# Reshaping a nanobody's interface with RanBP2

One arginine on a helix of the target met the starting nanobody in two ways at once, pairing with a glutamate and lying against a phenylalanine ring. The target was the E3 SUMO-protein ligase RanBP2, possibly a single domain of it.

Target sequence: MSAEARIEALNKMMAAHPDDPRPRFGLALEYEKAERWEDAAQTLRDYLARADDEGNAWGRLGVALRHLGRHEEAADAYRRGIEAATRHGHPTMAGEFEDILDDF

Starting nanobody: EVQLVESGGGLVQPGGSLRLSCAASGFTFSDYNMYWVRQAPGKGLEWVSEIEAVLGDTKYPDSVKGRFTISRDNAKNTLYLQMNSLRPEDTAVYYCAKETFEGNRVHYHYRGQGTLVTVSS

Here is the predicted structure of the unmutated complex.
Amino acid sequence: MSAEARIEALNKMMAAHPDDPRPRFGLALEYEKAERWEDAAQTLRDYLARADDEGNAWGRLGVALRHLGRHEEAADAYRRGIEAATRHGHPTMAGEFEDILDDF
Amino acid sequence: EVQLVESGGGLVQPGGSLRLSCAASGFTFSDYNMYWVRQAPGKGLEWVSEIEAVLGDTKYPDSVKGRFTISRDNAKNTLYLQMNSLRPEDTAVYYCAKETFEGNRVHYHYRGQGTLVTVSS
């Protein structure tokens, strides 16, 4: 399946199931693979507004923002990722974000 | 704690088949792209397969395309690799792997102990 076809399928799923956050997460993954960092960041923000993320989408948002040169926003995303990962019982993920922040 | 436990390896003759399993825990399995990688004796790690988290789309290098099939069961937190038409050059330790956030490729710190596949006549 082409990237264009996958994006179209995810948009159809969003329209059909507006309360399901998973299609937006899928779009963010497609934009990451395409190195479309602005689209990835916007889509991840939209996802995070609709879902109780464990930290994964916060970490991906941080990565996208670093590629865009938005370092202060990236640091904030990683900090929010630490809070979410800690709340969901994922200390390995929280530690990964802490290590990344130490290099800021 | 992230844990990945591979199983299903063994000794098989050329042309044979094996099915590998990977039991995952310590993270929300359904949210992650998952990977199989392998390490042949004296060689570096080689990417073998990827399965996408949301749509379940799959990718393979030419070396295994058409012979290997990755799949996942999100309800059981389990990743699979069906290996058909096995060749001696497929001999390796096979690992399942989880991606990281450092912008690096699939990170080896998030892989299991591996399962040995030996293809020998």

All structures and effects on binding were computed, and none was tested experimentally. Residues are numbered sequentially along each chain, without an antibody numbering scheme. Each mutant was compared with the parent sequence, meaning the best design up to that point.

## 1. L55T

The swap L55T in CDR2 ranked far worse than the starting sequence. Leu55 had rested against the target's Arg6 and Leu10, and with threonine the nanobody could not be placed reliably. A shorter, more polar side chain probably could not cover this greasy patch.

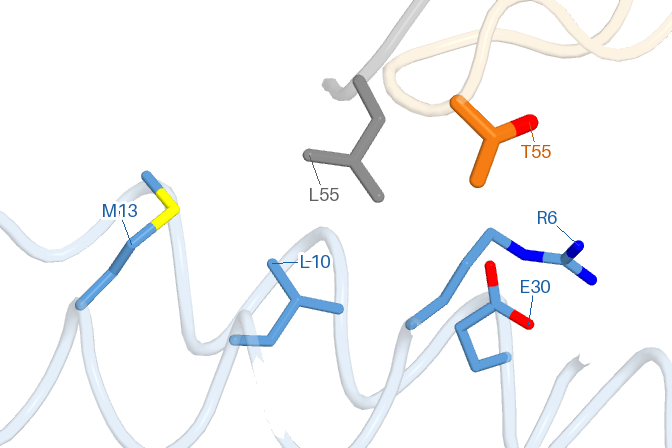
L55T near target Arg6, Leu10, Met13 and Glu30, with the old side chain gray, the new one orange and target residues blue. Only one of the repeated predictions is pictured each time, with dashes for its possible hydrogen bonds; a bond that most other predictions lack is treated as absent in the text.

## 2. F101L

With F101L in CDR3, the nanobody was less likely to bind, by the model. Phe101 had touched target Asn56, Gly59, Arg60, Glu96 and Phe97, and its backbone had hydrogen-bonded to Glu96. Leucine kept Gly59 and Arg60 and added Val63 but lost the rest, suggesting that a broad ring filled the site better.

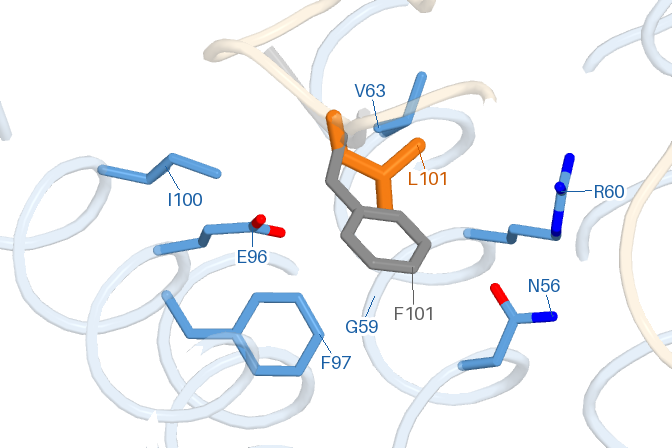
F101L among target Asn56, Gly59, Arg60, Val63, Glu96 and Phe97.

## 3. S30W

S30W in CDR1 ranked far better and became the parent sequence. Serine had offered only a backbone hydrogen bond to target Arg22, whereas tryptophan lay against Arg22, Phe25 and Tyr47. Its large ring plausibly buried this aromatic surface. CDR3 also gained contacts with target Tyr78 and Arg66, although Phe101 let go of target Glu96.

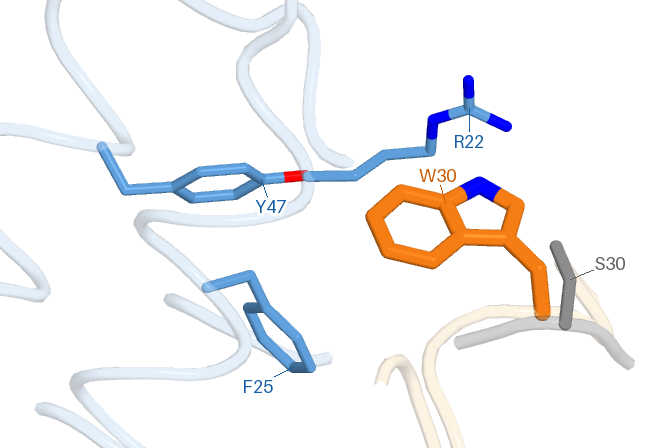
S30W beside target Arg22, Phe25 and Tyr47.

## 4. L55D

L55D made binding far less likely, by the model. Where leucine had covered target Arg6 and Leu10, aspartate left no dependable binding arrangement. An acid might seem a natural partner for arginine, but this result and the threonine swap both pointed to a need for nonpolar bulk.

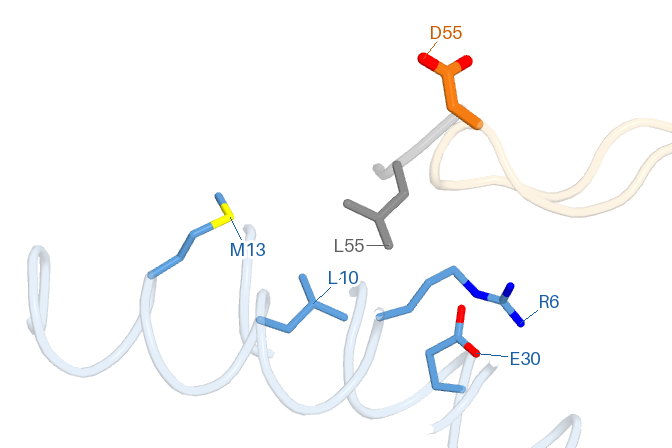
L55D near target Arg6, Leu10, Met13 and Glu30.

## 5. N33I

The CDR1 mutant N33I ranked far worse. Asn33 had only grazed target Leu29, and isoleucine found no lasting partner. The damage may have been indirect, since Trp30 lost target Tyr47 and Asp31 loosened its hold on target Asn56.

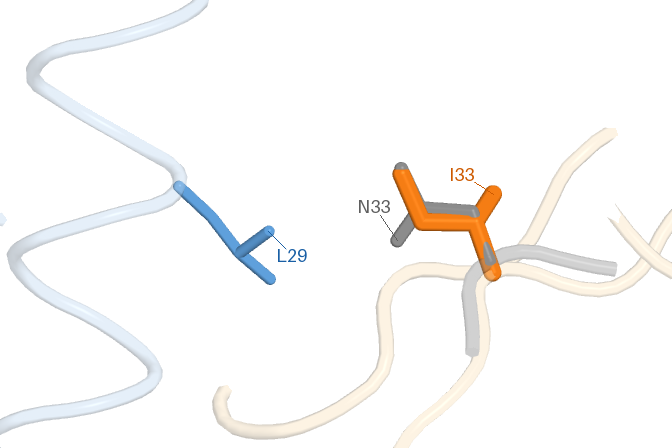
N33I beside target Leu29.

## 6. W30D/E102V/R105V

Together, W30D/E102V/R105V ranked far worse. Asp30 formed a salt bridge with target Arg22 but gave up the tryptophan's broad packing. In CDR3, Glu102 and Arg105 had scarcely reached the target, and the valines added little. Losing the ring was a likely cause, though the swaps were not tested separately.

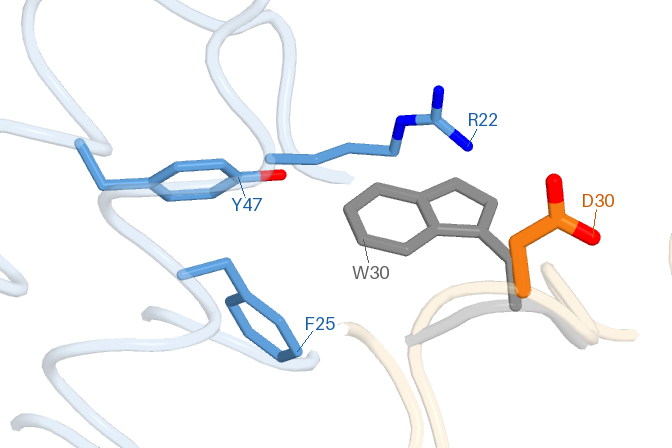
W30D beside target Arg22, Phe25 and Tyr47.

## 7. N104E

N104E in CDR3 left the ranking essentially unchanged and was not kept. Glutamate still leaned on target Arg66, without forming a salt bridge, while the backbone hydrogen bond to target His67 disappeared. That bond therefore seemed dispensable.

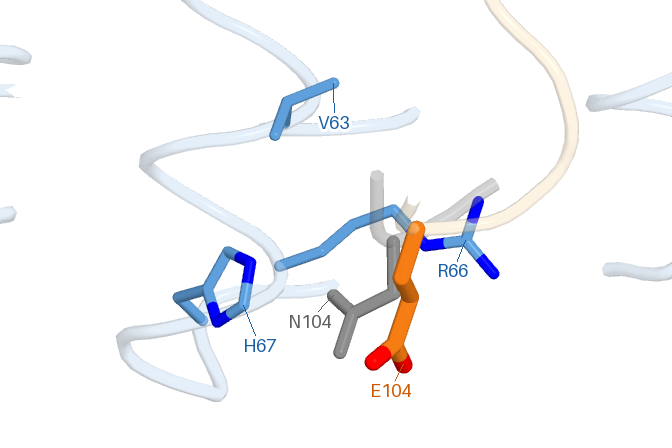
N104E near target Val63, Arg66 and His67.

## 8. D57E

The CDR2 swap D57E made the nanobody more likely to bind, by the model, and joined S30W in the parent sequence. Aspartate had formed a salt bridge with target Arg6, whereas glutamate nestled against it. The extra methylene may have improved the fit, but the contacts did not clearly explain the gain.

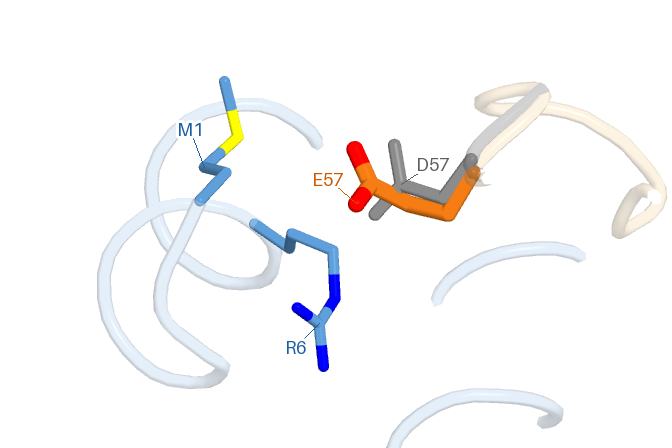
D57E near target Met1 and Arg6.

## 9. W30S/E57D/F101P

The mutant W30S/E57D/F101P ranked far worse. It undid both accepted swaps and replaced the CDR3 phenylalanine with a proline that only brushed target Arg60 and Val63. The nanobody shifted, and CDR1 lost hydrogen bonds from Gly26 to target His90 and from Asp31 to target Asn56. New polar contacts apparently could not make up for two missing rings, though no single swap could be blamed.

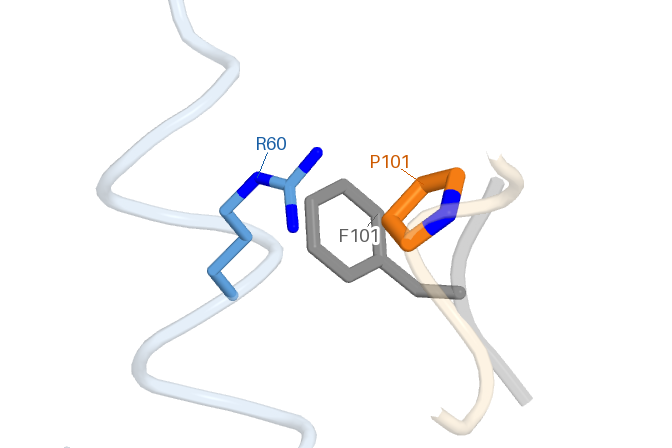
F101P beside target Arg60, with the old binder laid onto the new pose.

## 10. N104G

By the model, N104G made binding less likely. Glycine lost asparagine's contact with target Arg66 almost entirely, along with the bond to His67, and neighboring Gly103 lost its backbone bond to Arg66. Since glutamate had preserved the packing at no cost, the looser hold on Arg66 was the likelier cause.

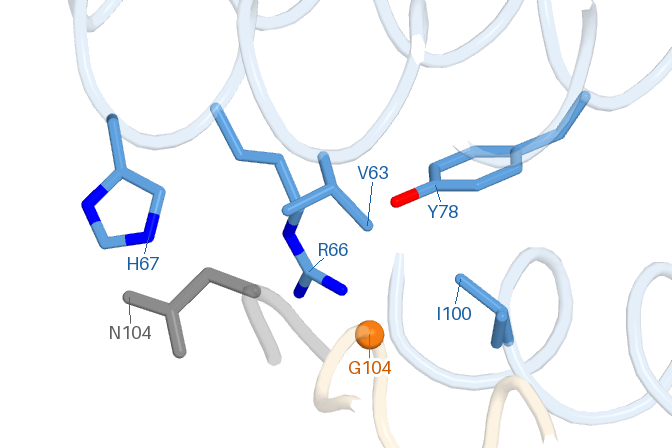
N104G among target Val63, Arg66, His67, Tyr78 and Ile100.

## 11. E52D

Shortening a CDR2 acid with E52D gave a far worse ranking. Both residues formed a salt bridge with target Lys33 and sat near the like charge of target Glu30, but only glutamate also lay along the lysine. Trp30 and Asp31 slipped off target Phe25 as well, so reach seemed to matter beyond charge alone.

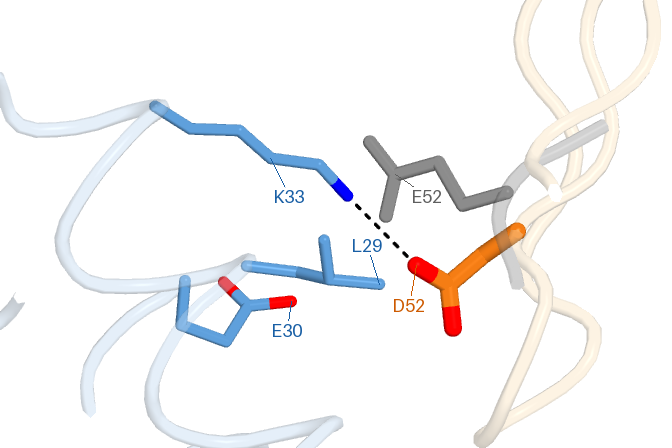
E52D near target Leu29, Glu30 and Lys33.

## 12. D31L/Y32N/N104Y

The combination D31L/Y32N/N104Y was far less likely to bind, by the model. Leu31 stayed against target Phe25 and Asn56 but lost both hydrogen bonds to Asn56. Asn32 gave up tyrosine's packing against target Asn56 and Met93, while Tyr104 bonded to target His67 but left Arg66. Any of these losses could have contributed.

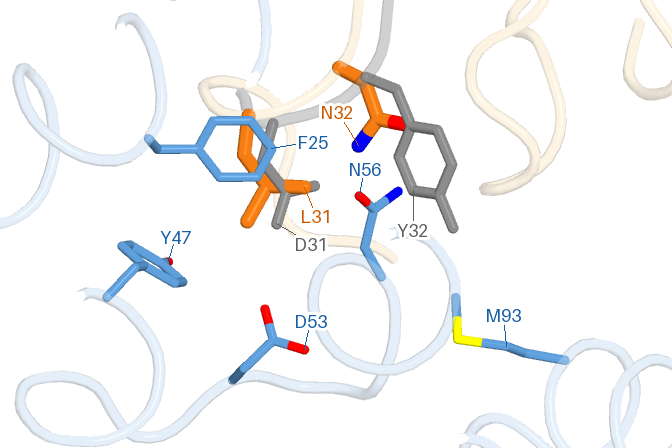
D31L/Y32N among target Phe25, Tyr47, Asp53, Asn56 and Met93.

## 13. Y32E/N104G/V106I

Y32E/N104G/V106I ranked better, and all three swaps entered the parent sequence. Glu32 and Gly104 made only glancing contacts, whereas Ile106 in CDR3 kept valine's contact with target Val63 and also reached Arg60. Because N104G alone had ranked worse, the gain presumably involved one or both of the other swaps. The added packing was a plausible but unproven source.

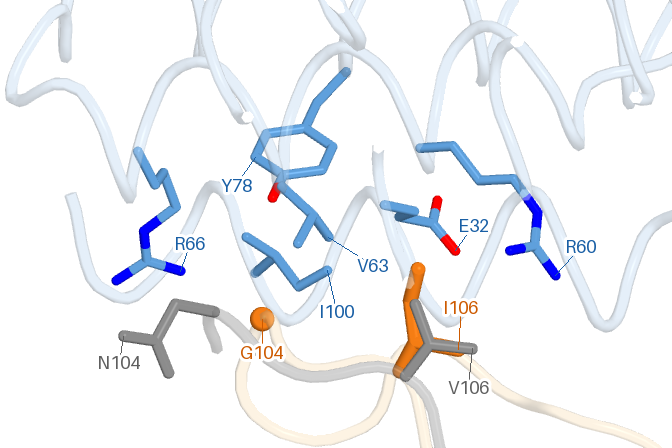
N104G/V106I near target Arg60, Val63, Arg66, Tyr78 and Ile100, with the old binder laid onto the new pose.

## 14. D31E/L55D/I106F

With D31E/L55D/I106F, the design ranked far worse. Glu31 lost aspartate's hydrogen bonds to target Asn56, and neither Asp55 nor Phe106 kept a stable contact. The salt bridge from the binder's Glu99 to target Arg60 also broke. L55D had been very costly alone, so the other swaps were hard to judge.

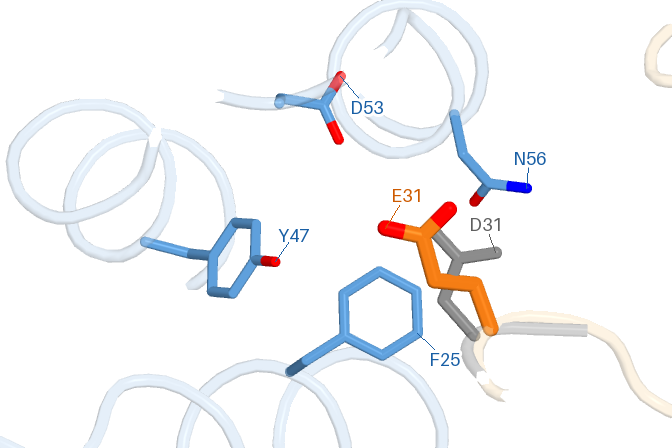
D31E near target Phe25, Tyr47, Asp53 and Asn56.

## 15. W30Y

Exchanging aromatic residues through W30Y made binding far less likely, by the model. Tyrosine hydrogen-bonded to target Glu54 and, through its backbone, to Arg22, but did not reproduce the packing across Arg22, Phe25 and Tyr47. This patch appeared to need tryptophan's larger double ring.

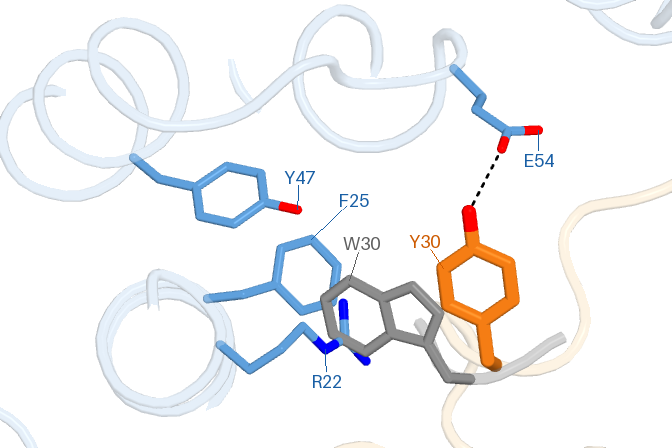
W30Y beside target Arg22, Phe25, Tyr47 and Glu54.

## 16. F101L

On the updated parent sequence, F101L ranked worse, as it had at the start. Leucine again reached target Val63 at the expense of Asn56, Phe97 and the backbone bond to Glu96. This time Ile106 also lost target Arg60 and Val63, suggesting that the ring helped to position it.

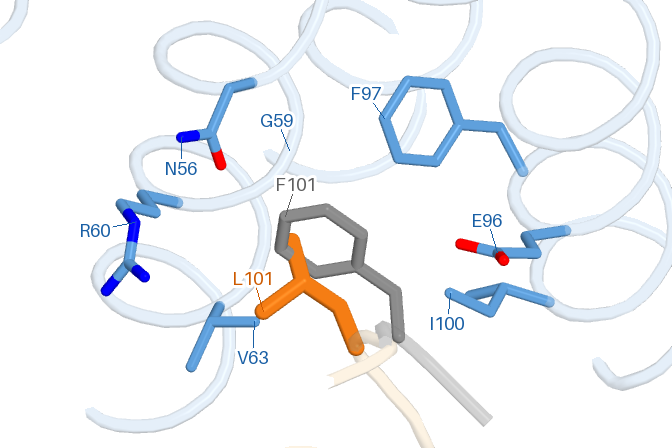
F101L among target Asn56, Gly59, Arg60, Val63, Glu96 and Phe97.

## 17. I106Y

The I106Y mutant was less likely to bind, by the model. Isoleucine had sat against target Arg60 and Val63, while tyrosine made no persistent contact. Phenylalanine had behaved similarly, so this spot probably suited a compact, branched side chain better than a ring.

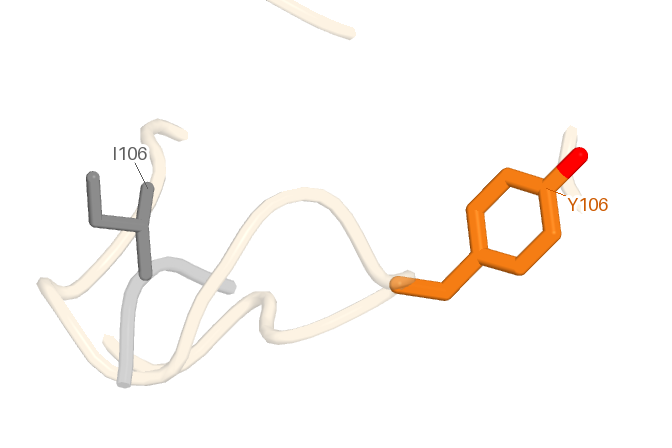
I106Y, with the old binder laid onto the new pose and no target residue close enough to draw.

## The resulting design and what the target favors

The best design was mutant 13, carrying S30W/Y32E/D57E/N104G/V106I. It ranked far better than the starting nanobody, and its interface was predicted with confidence.

Final sequence: EVQLVESGGGLVQPGGSLRLSCAASGFTFWDENMYWVRQAPGKGLEWVSEIEAVLGETKYPDSVKGRFTISRDNAKNTLYLQMNSLRPEDTAVYYCAKETFEGGRIHYHYRGQGTLVTVSS

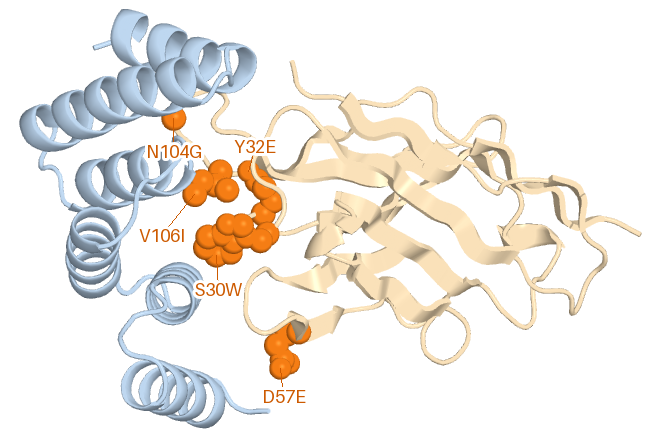
The final complex, with the target pale blue, the binder pale orange and the side chains changed by S30W/Y32E/D57E/N104G/V106I as orange spheres.

The predictions favored hydrophobic side chains matched to particular patches on the target's helices: Trp30 across Arg22, Phe25 and Tyr47; Leu55 on Arg6 and Leu10; and Phe101 among Asn56, Gly59, Arg60 and Phe97. A branched aliphatic residue at binder position 106 completed the packing around target Arg60 and Val63.

Around these anchors, the predictions favored acids of suitable length, with Glu52 against target Lys33 and Glu57 against target Arg6. The best design also kept Asp31 bonded to target Asn56 and Glu99 paired with target Arg60, although neither was tested alone.

The swaps to avoid, by the model, were smaller residues at binder positions 30 and 101, short polar ones at 55, a shorter acid at 52, rings at 106 and isoleucine at 33. New hydrogen bonds or salt bridges did not rescue mutants that had lost an anchor's packing.